User: The target is a hemoglobin-like flavoprotein from Actinomadura: MDPQRLKANFALVGEKGEDLVAYFYADLFRRAPHLRGAFPPSTARLQRKLLEALAHIVSLVDDPPALVPYLRDLGRRHGDLGVANEHYPRFGASLLAALAHFTGPGWNDDLESDWATVYSFAVQIMAEAASERVAEREAERAATVPRQDGPPRAENGGLERVAAGRTAAERGPGGFP
The starting minibinder is: SDEEIRRDEEELERLDRKEEAGTATREEIFRSEELFDKLFFAQLRAAGKLSEAKLRKLENAAEANWERQRAKSAR

Backbone model:
Amino acid sequence: MDPQRLKANFALVGEKGEDLVAYFYADLFRRAPHLRGAFPPSTARLQRKLLEALAHIVSLVDDPPALVPYLRDLGRRHGDLGVANEHYPRFGASLLAALAHFTGPGWNDDLESDWATVYSFAVQIMAEAASERVAEREAERAATVPRQDGPPRAENGGLERVAAGRTAAERGPGGFP
Amino acid sequence: SDEEIRRDEEELERLDRKEEAGTATREEIFRSEELFDKLFFAQLRAAGKLSEAKLRKLENAAEANWERQRAKSAR
Repeated sequence: MDPQRLKANFALVGEKGEDLVAYFYADLFRRAPHLRGAFPPSTARLQRKLLEALAHIVSLVDDPPALVPYLRDLGRRHGDLGVANEHYPRFGASLLAALAHFTGPGWNDDLESDWATVYSFAVQIMAEAASERVAEREAERAATVPRQDGPPRAENGGLERVAAGRTAAERGPGGFP
Repeated sequence: SDEEIRRDEEELERLDRKEEAGTATREEIFRSEELFDKLFFAQLRAAGKLSEAKLRKLENAAEANWERQRAKSAR
């Protein structure tokens, strides 16, 4: 992975960062229309969070001791929101598609490899932290006054999720924000 | 070892300057990527934030991606 090349590419596409993250969500829902109902009617807040996360990850790509705590915190937030780990491959595909689109003719196998490497690393750290957080919440519920074993609260069924959701695509790509 | 890490850091810094100047060869870019990945995981290992089993899994995934990239460039 070449951090200079990655940072230069993000500086380029980041000039249109709002369009980049809007393209990401449009591409995600085109690939997987069944996920649309799991997300808020507007993705504007999720778009801002995704752009912030991308910028932060890129700024830390050459500082592993700082990157890991940031990714763990991000992953724990997704665990609280119930973001399902099974959706990360789809999110990765839409991220690469957005980066390729806004990079244009300069997109190549080296850039694809850089971003795929960073995404794979980030997802593995985040997914583990999310799973740990979910287990913590289940243990906390089991250790306290009677658990609510009924259907999840209003968004819980699929989507406590974007705010405090569950497994089924209930989340934005909170994996990034 | 600490001495190996220092040598790798010095070599990576040298290669990074060549890349910034636009004088790095394709093989020098591949070498810089190899050194960056190696030092990245050495820093994580020294920080002690992740288990050795987790670090090995992440290293193997990064190495596999780098090997795929290098194989594509041989075409």
How does it sit?

Model: The binder's second helix lays Phe36 against the target's N-terminus, and Phe40 and Leu44 on a nonpolar patch around target Pro64 and Phe121. Its third helix runs along target Ser113, Thr117 and Gln124, while its first approaches target Asp2 and Gln4. All structures and binding changes here are computed, not measured.

User: Hypothetically, would Glu19Gln make binding worse or better?

Model: Neither, by prediction. This first-helix replacement removes a negative charge near target Asp2, but glutamine only grazes that residue, and binder Asp16 and Glu33 lose hydrogen bonds. The starting design remains the incumbent, the best so far.

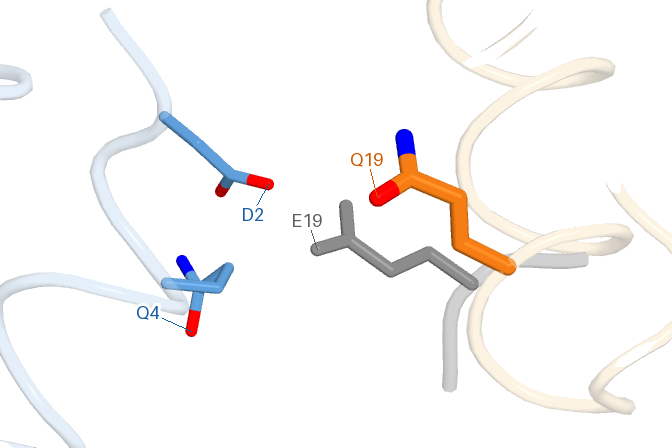
Glu19Gln near target Asp2 and Gln4, with the old side chain gray, the new one orange and target residues blue. Here and below, any dashes link polar atoms that lie close in one sampled model; the text counts only contacts that most of the models share.

User: How does Ala47Leu compare with the incumbent?

Model: It probably underperforms by a wide margin. Ala47, in the second helix, rests on target Pro65, and the variant has no reliable predicted placement. There may be too little room for leucine.

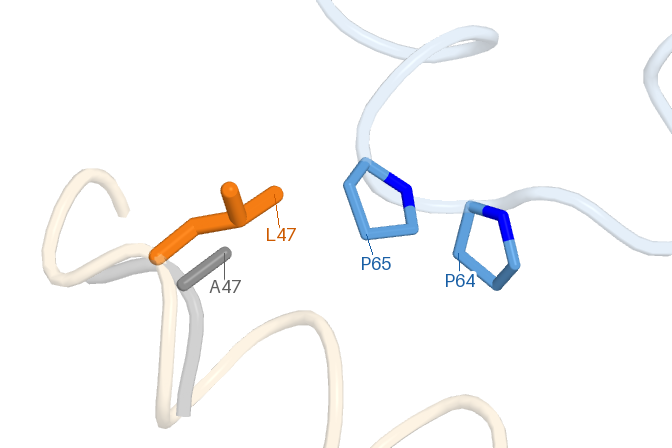
Ala47Leu overlaid on the earlier pose, beside target Pro64 and Pro65.

User: Would you expect Gln43Leu to help engagement?

Model: No, it should hinder it severely. Gln43, a helical turn earlier, lies against target Pro64. With leucine the binding arrangement is uncertain, so contacts cannot explain the loss.

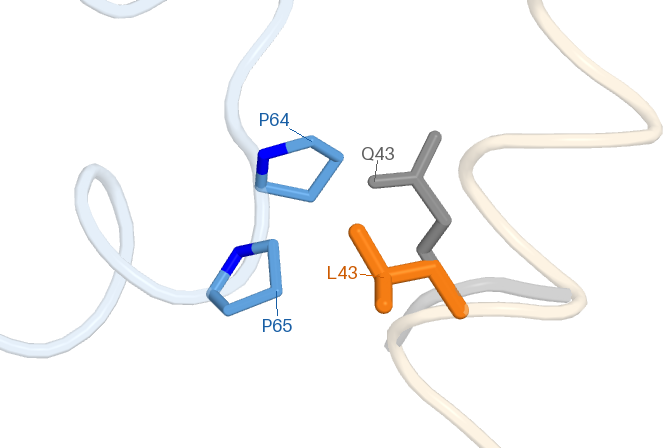
Gln43Leu overlaid on the earlier pose, beside target Pro64 and Pro65.

User: Which direction does binding move with Lys49Gln?

Model: Upward, in the prediction. This loop lysine has no lasting target contact, whereas glutamine hydrogen-bonds to the backbone of target Pro65 and nestles against Pro65, Val68 and Pro69. Shedding a long, positive side chain beside this nonpolar patch may be what helps. The variant becomes the incumbent.

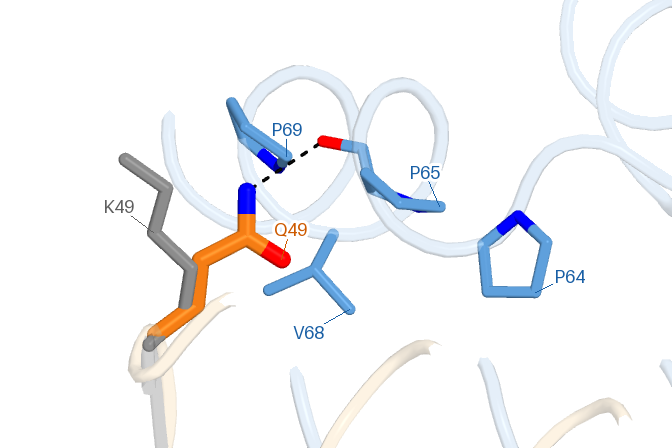
Lys49Gln with target Pro64, Pro65, Val68 and Pro69.

User: Is Phe36Thr expected to keep, gain or lose binding?

Model: It is expected to lose a great deal. The second-helix ring covers target Met1, Pro3 and Asp62, while threonine reaches only Pro3, and binder Glu33 also slips off Met1. Threonine is probably too small to cover this surface.

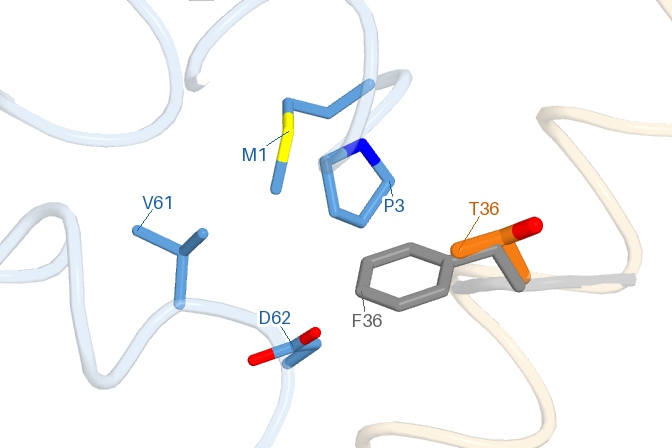
Phe36Thr with target Met1, Pro3, Val61 and Asp62.

User: Is Leu58Lys going to bind worse?

Model: Yes, far worse by prediction. Leu58, in the third helix, presses against target Phe121 and Gln124, and the variant finds no convincing placement. Burying a charge at this largely nonpolar contact is probably costly.

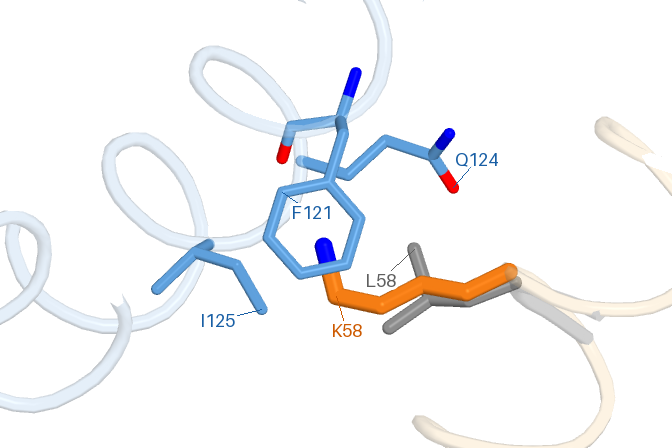
Leu58Lys overlaid on the earlier pose, beside target Phe121, Gln124 and Ile125.

User: Would Glu19Lys make the binder worse or better?

Model: Better, as modelled. A like-charge pairing with target Asp2 becomes a salt bridge, although binder Glu33 loses its hydrogen bond to the backbone of target Met1. Since neutral glutamine makes no difference here, the positive charge probably supplies the gain. The incumbent now carries Glu19Lys/Lys49Gln.

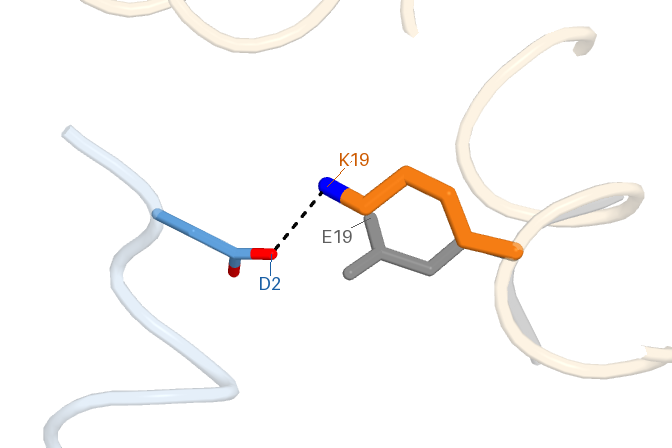
Glu19Lys with target Asp2.

User: Evaluate Leu44Gln against that incumbent.

Model: It probably falls far short. Leu44 sits among target Pro64, Val68 and Phe121, and the variant cannot be placed with confidence. A polar amide presumably gives up water here without finding hydrogen-bond partners in return.

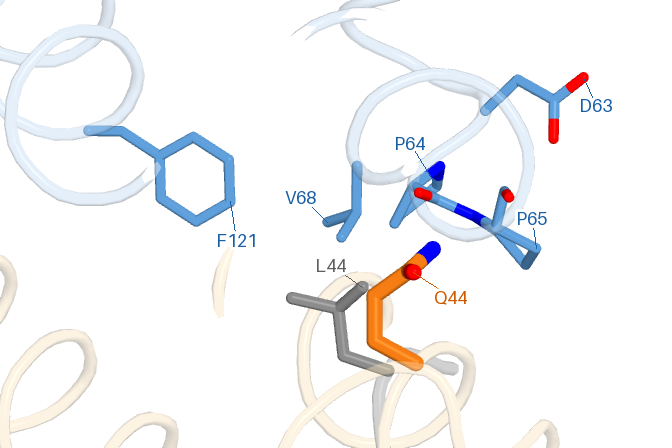
Leu44Gln overlaid on the earlier pose, beside target Pro64, Val68 and Phe121.

User: Should Arg26Glu help the binder engage?

Model: No, it should hinder engagement. Arg26, early in the second helix, forms a salt bridge with target Asp110 despite lying near target Arg5. Glutamate holds on to neither, suggesting that the bridge is worth more than relief from the repulsion.

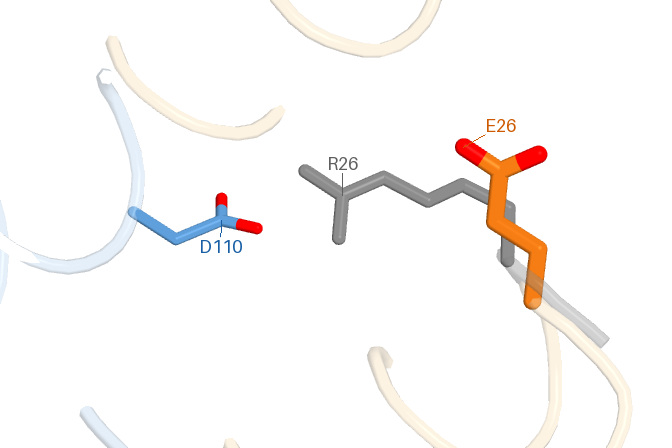
Arg26Glu with target Asp110.

User: Which way does binding go with Asp37Ile?

Model: It is predicted to stay flat. Asp37, in the second helix, hydrogen-bonds to the backbone of target Met1, which isoleucine merely brushes. Binder Glu33 regains its own bond to that backbone, perhaps compensating. The incumbent stands.

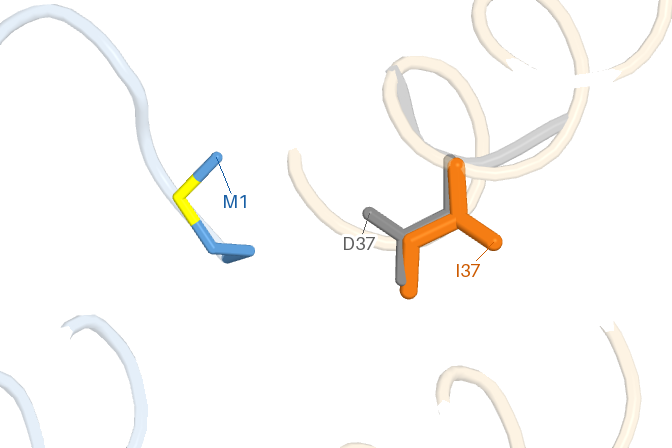
Asp37Ile with target Met1.

User: Does Ile29Gln keep, gain or lose binding?

Model: It is expected to keep it. The second-helix isoleucine skims target Arg5, while glutamine hydrogen-bonds to target Asp2, and binder Lys72 settles against target Asp109. The new bond may only replace one with water, and the replacement is not carried forward.

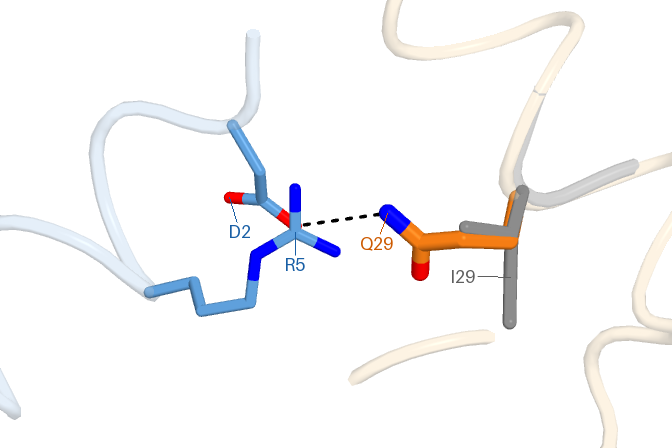
Ile29Gln with target Asp2 and Arg5.

User: Will Gln49Asp bind worse?

Model: No, about equally in the prediction. Aspartate loses the backbone hydrogen bond and only grazes target Pro65 and Pro69, while binder Gln43 gains contact with Pro65. This step suggests that the earlier gain owes more to removing lysine than to glutamine's particular contacts. Gln49 stays.

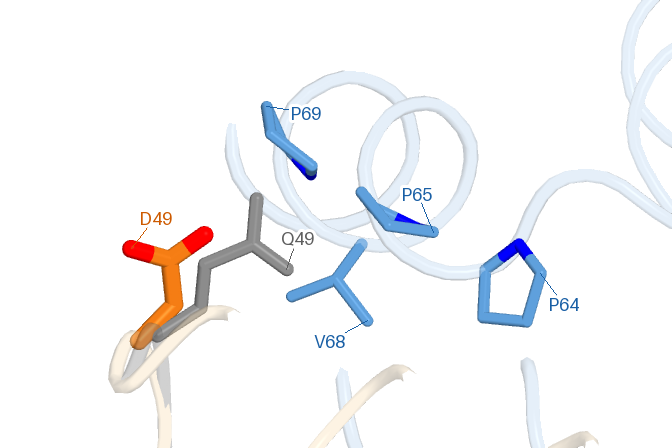
Gln49Asp with target Pro64, Pro65, Val68 and Pro69.

User: Hypothetically, is Lys57Ser worse or better?

Model: Neither, as computed. Both side chains make only glancing contact with target Gln124 from the third helix. Binder Phe41 loses contact with target Phe121, and binder Lys54 its salt bridge with target Glu128, at no evident cost. The incumbent is unchanged.

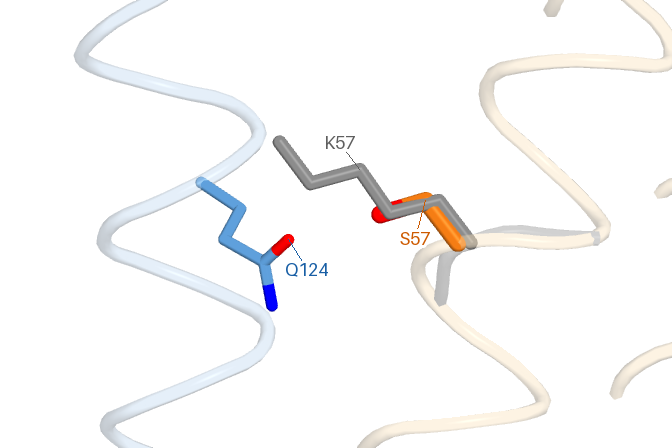
Lys57Ser with target Gln124.

User: Evaluate Glu33Phe against the incumbent.

Model: It probably underperforms badly. Glu33, in the second helix, lies against target Met1 and Asp2 and forms a salt bridge with target Arg5, though it is also near target Asp114. Phenylalanine touches Met1, Asp2 and Arg5 but cannot pair charges. That likely explains the drop, which comes despite a new bridge from binder Lys72 to target Asp109.

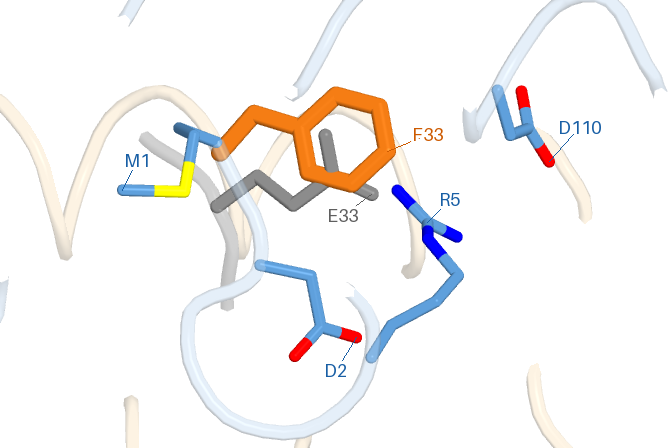
Glu33Phe with target Met1, Asp2, Arg5 and Asp110.

User: Would you expect Lys57Ala to help?

Model: No, predicted engagement seems unaffected. The faint contact with target Gln124 disappears, as does the bridge from binder Lys54 to target Glu128. As with serine, this suggests that Lys57 contributes little, and the incumbent stands.

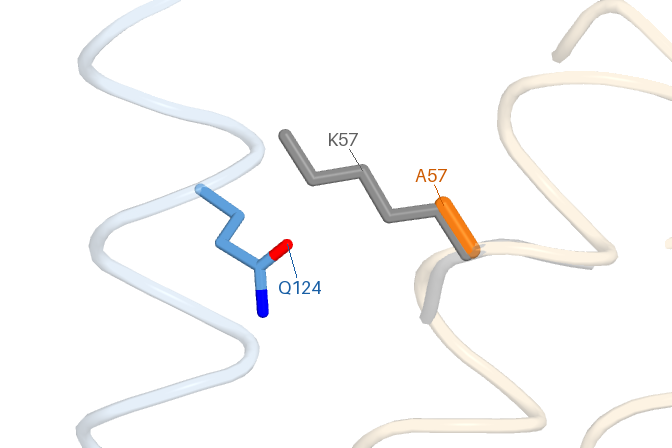
Lys57Ala with target Gln124.

User: Where does binding move with Phe36Tyr?

Model: Nowhere, by prediction. Tyrosine still covers target Met1 and Pro3, trading contact with target Asp62 for a hydrogen bond to the backbone of Val61. Set beside threonine, this points to the large ring as the useful feature. Phe36 stays.

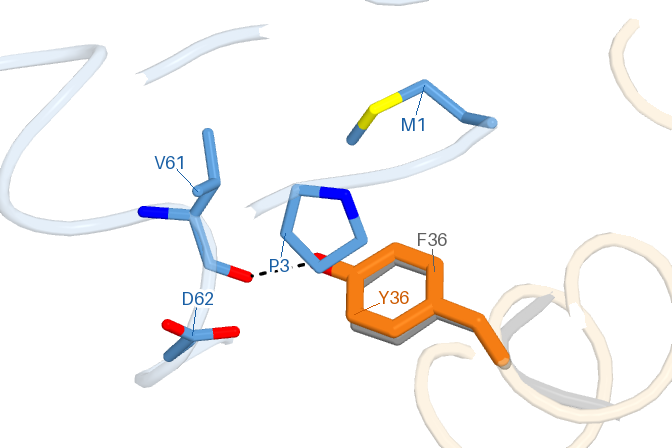
Phe36Tyr with target Met1, Pro3, Val61 and Asp62.

User: Is Ile29Leu going to bind worse?

Model: No, it is modelled as about equal. Leucine gives up the slight touch on target Arg5, and binder Lys54 loses its bridge to target Glu128. Position 29 appears peripheral, and isoleucine stays.

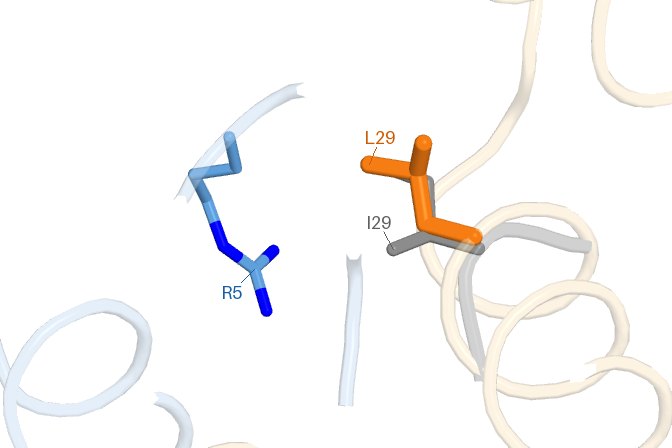
Ile29Leu with target Arg5.

User: Which design is best overall?

Model: The Glu19Lys/Lys49Gln design, which has a confidently modelled interface and is predicted to bind far better than the start.
Its sequence is: SDEEIRRDEEELERLDRKKEAGTATREEIFRSEELFDKLFFAQLRAAGQLSEAKLRKLENAAEANWERQRAKSAR

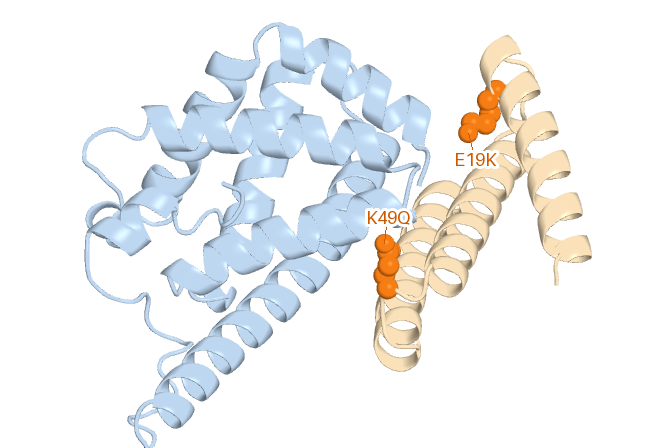
The final complex, with the target pale blue, the binder pale orange and Glu19Lys/Lys49Gln as orange spheres.

User: What does this target want from a binder?

Model: The predictions favor a nonpolar center, with leucine at binder positions 44 and 58 against the patch around target Phe121. Binder Phe40, Phe41 and Leu50 share that surface, though no step tests them. Beside target Pro64 and Pro65, they favor keeping binder Gln43 and a small Ala47, with glutamine or aspartate over lysine at 49.

Around the target's N-terminus, they favor an aromatic ring at binder position 36 and complementary charges: binder Lys19 for target Asp2, Glu33 for target Arg5, and Arg26 for target Asp110. Binder positions 29, 37 and 57 tolerate the replacements tried.

They argue against polar or charged side chains at 44 and 58, leucine at 43 or 47, a small residue at 36, and breaking the salt bridges at 26 and 33.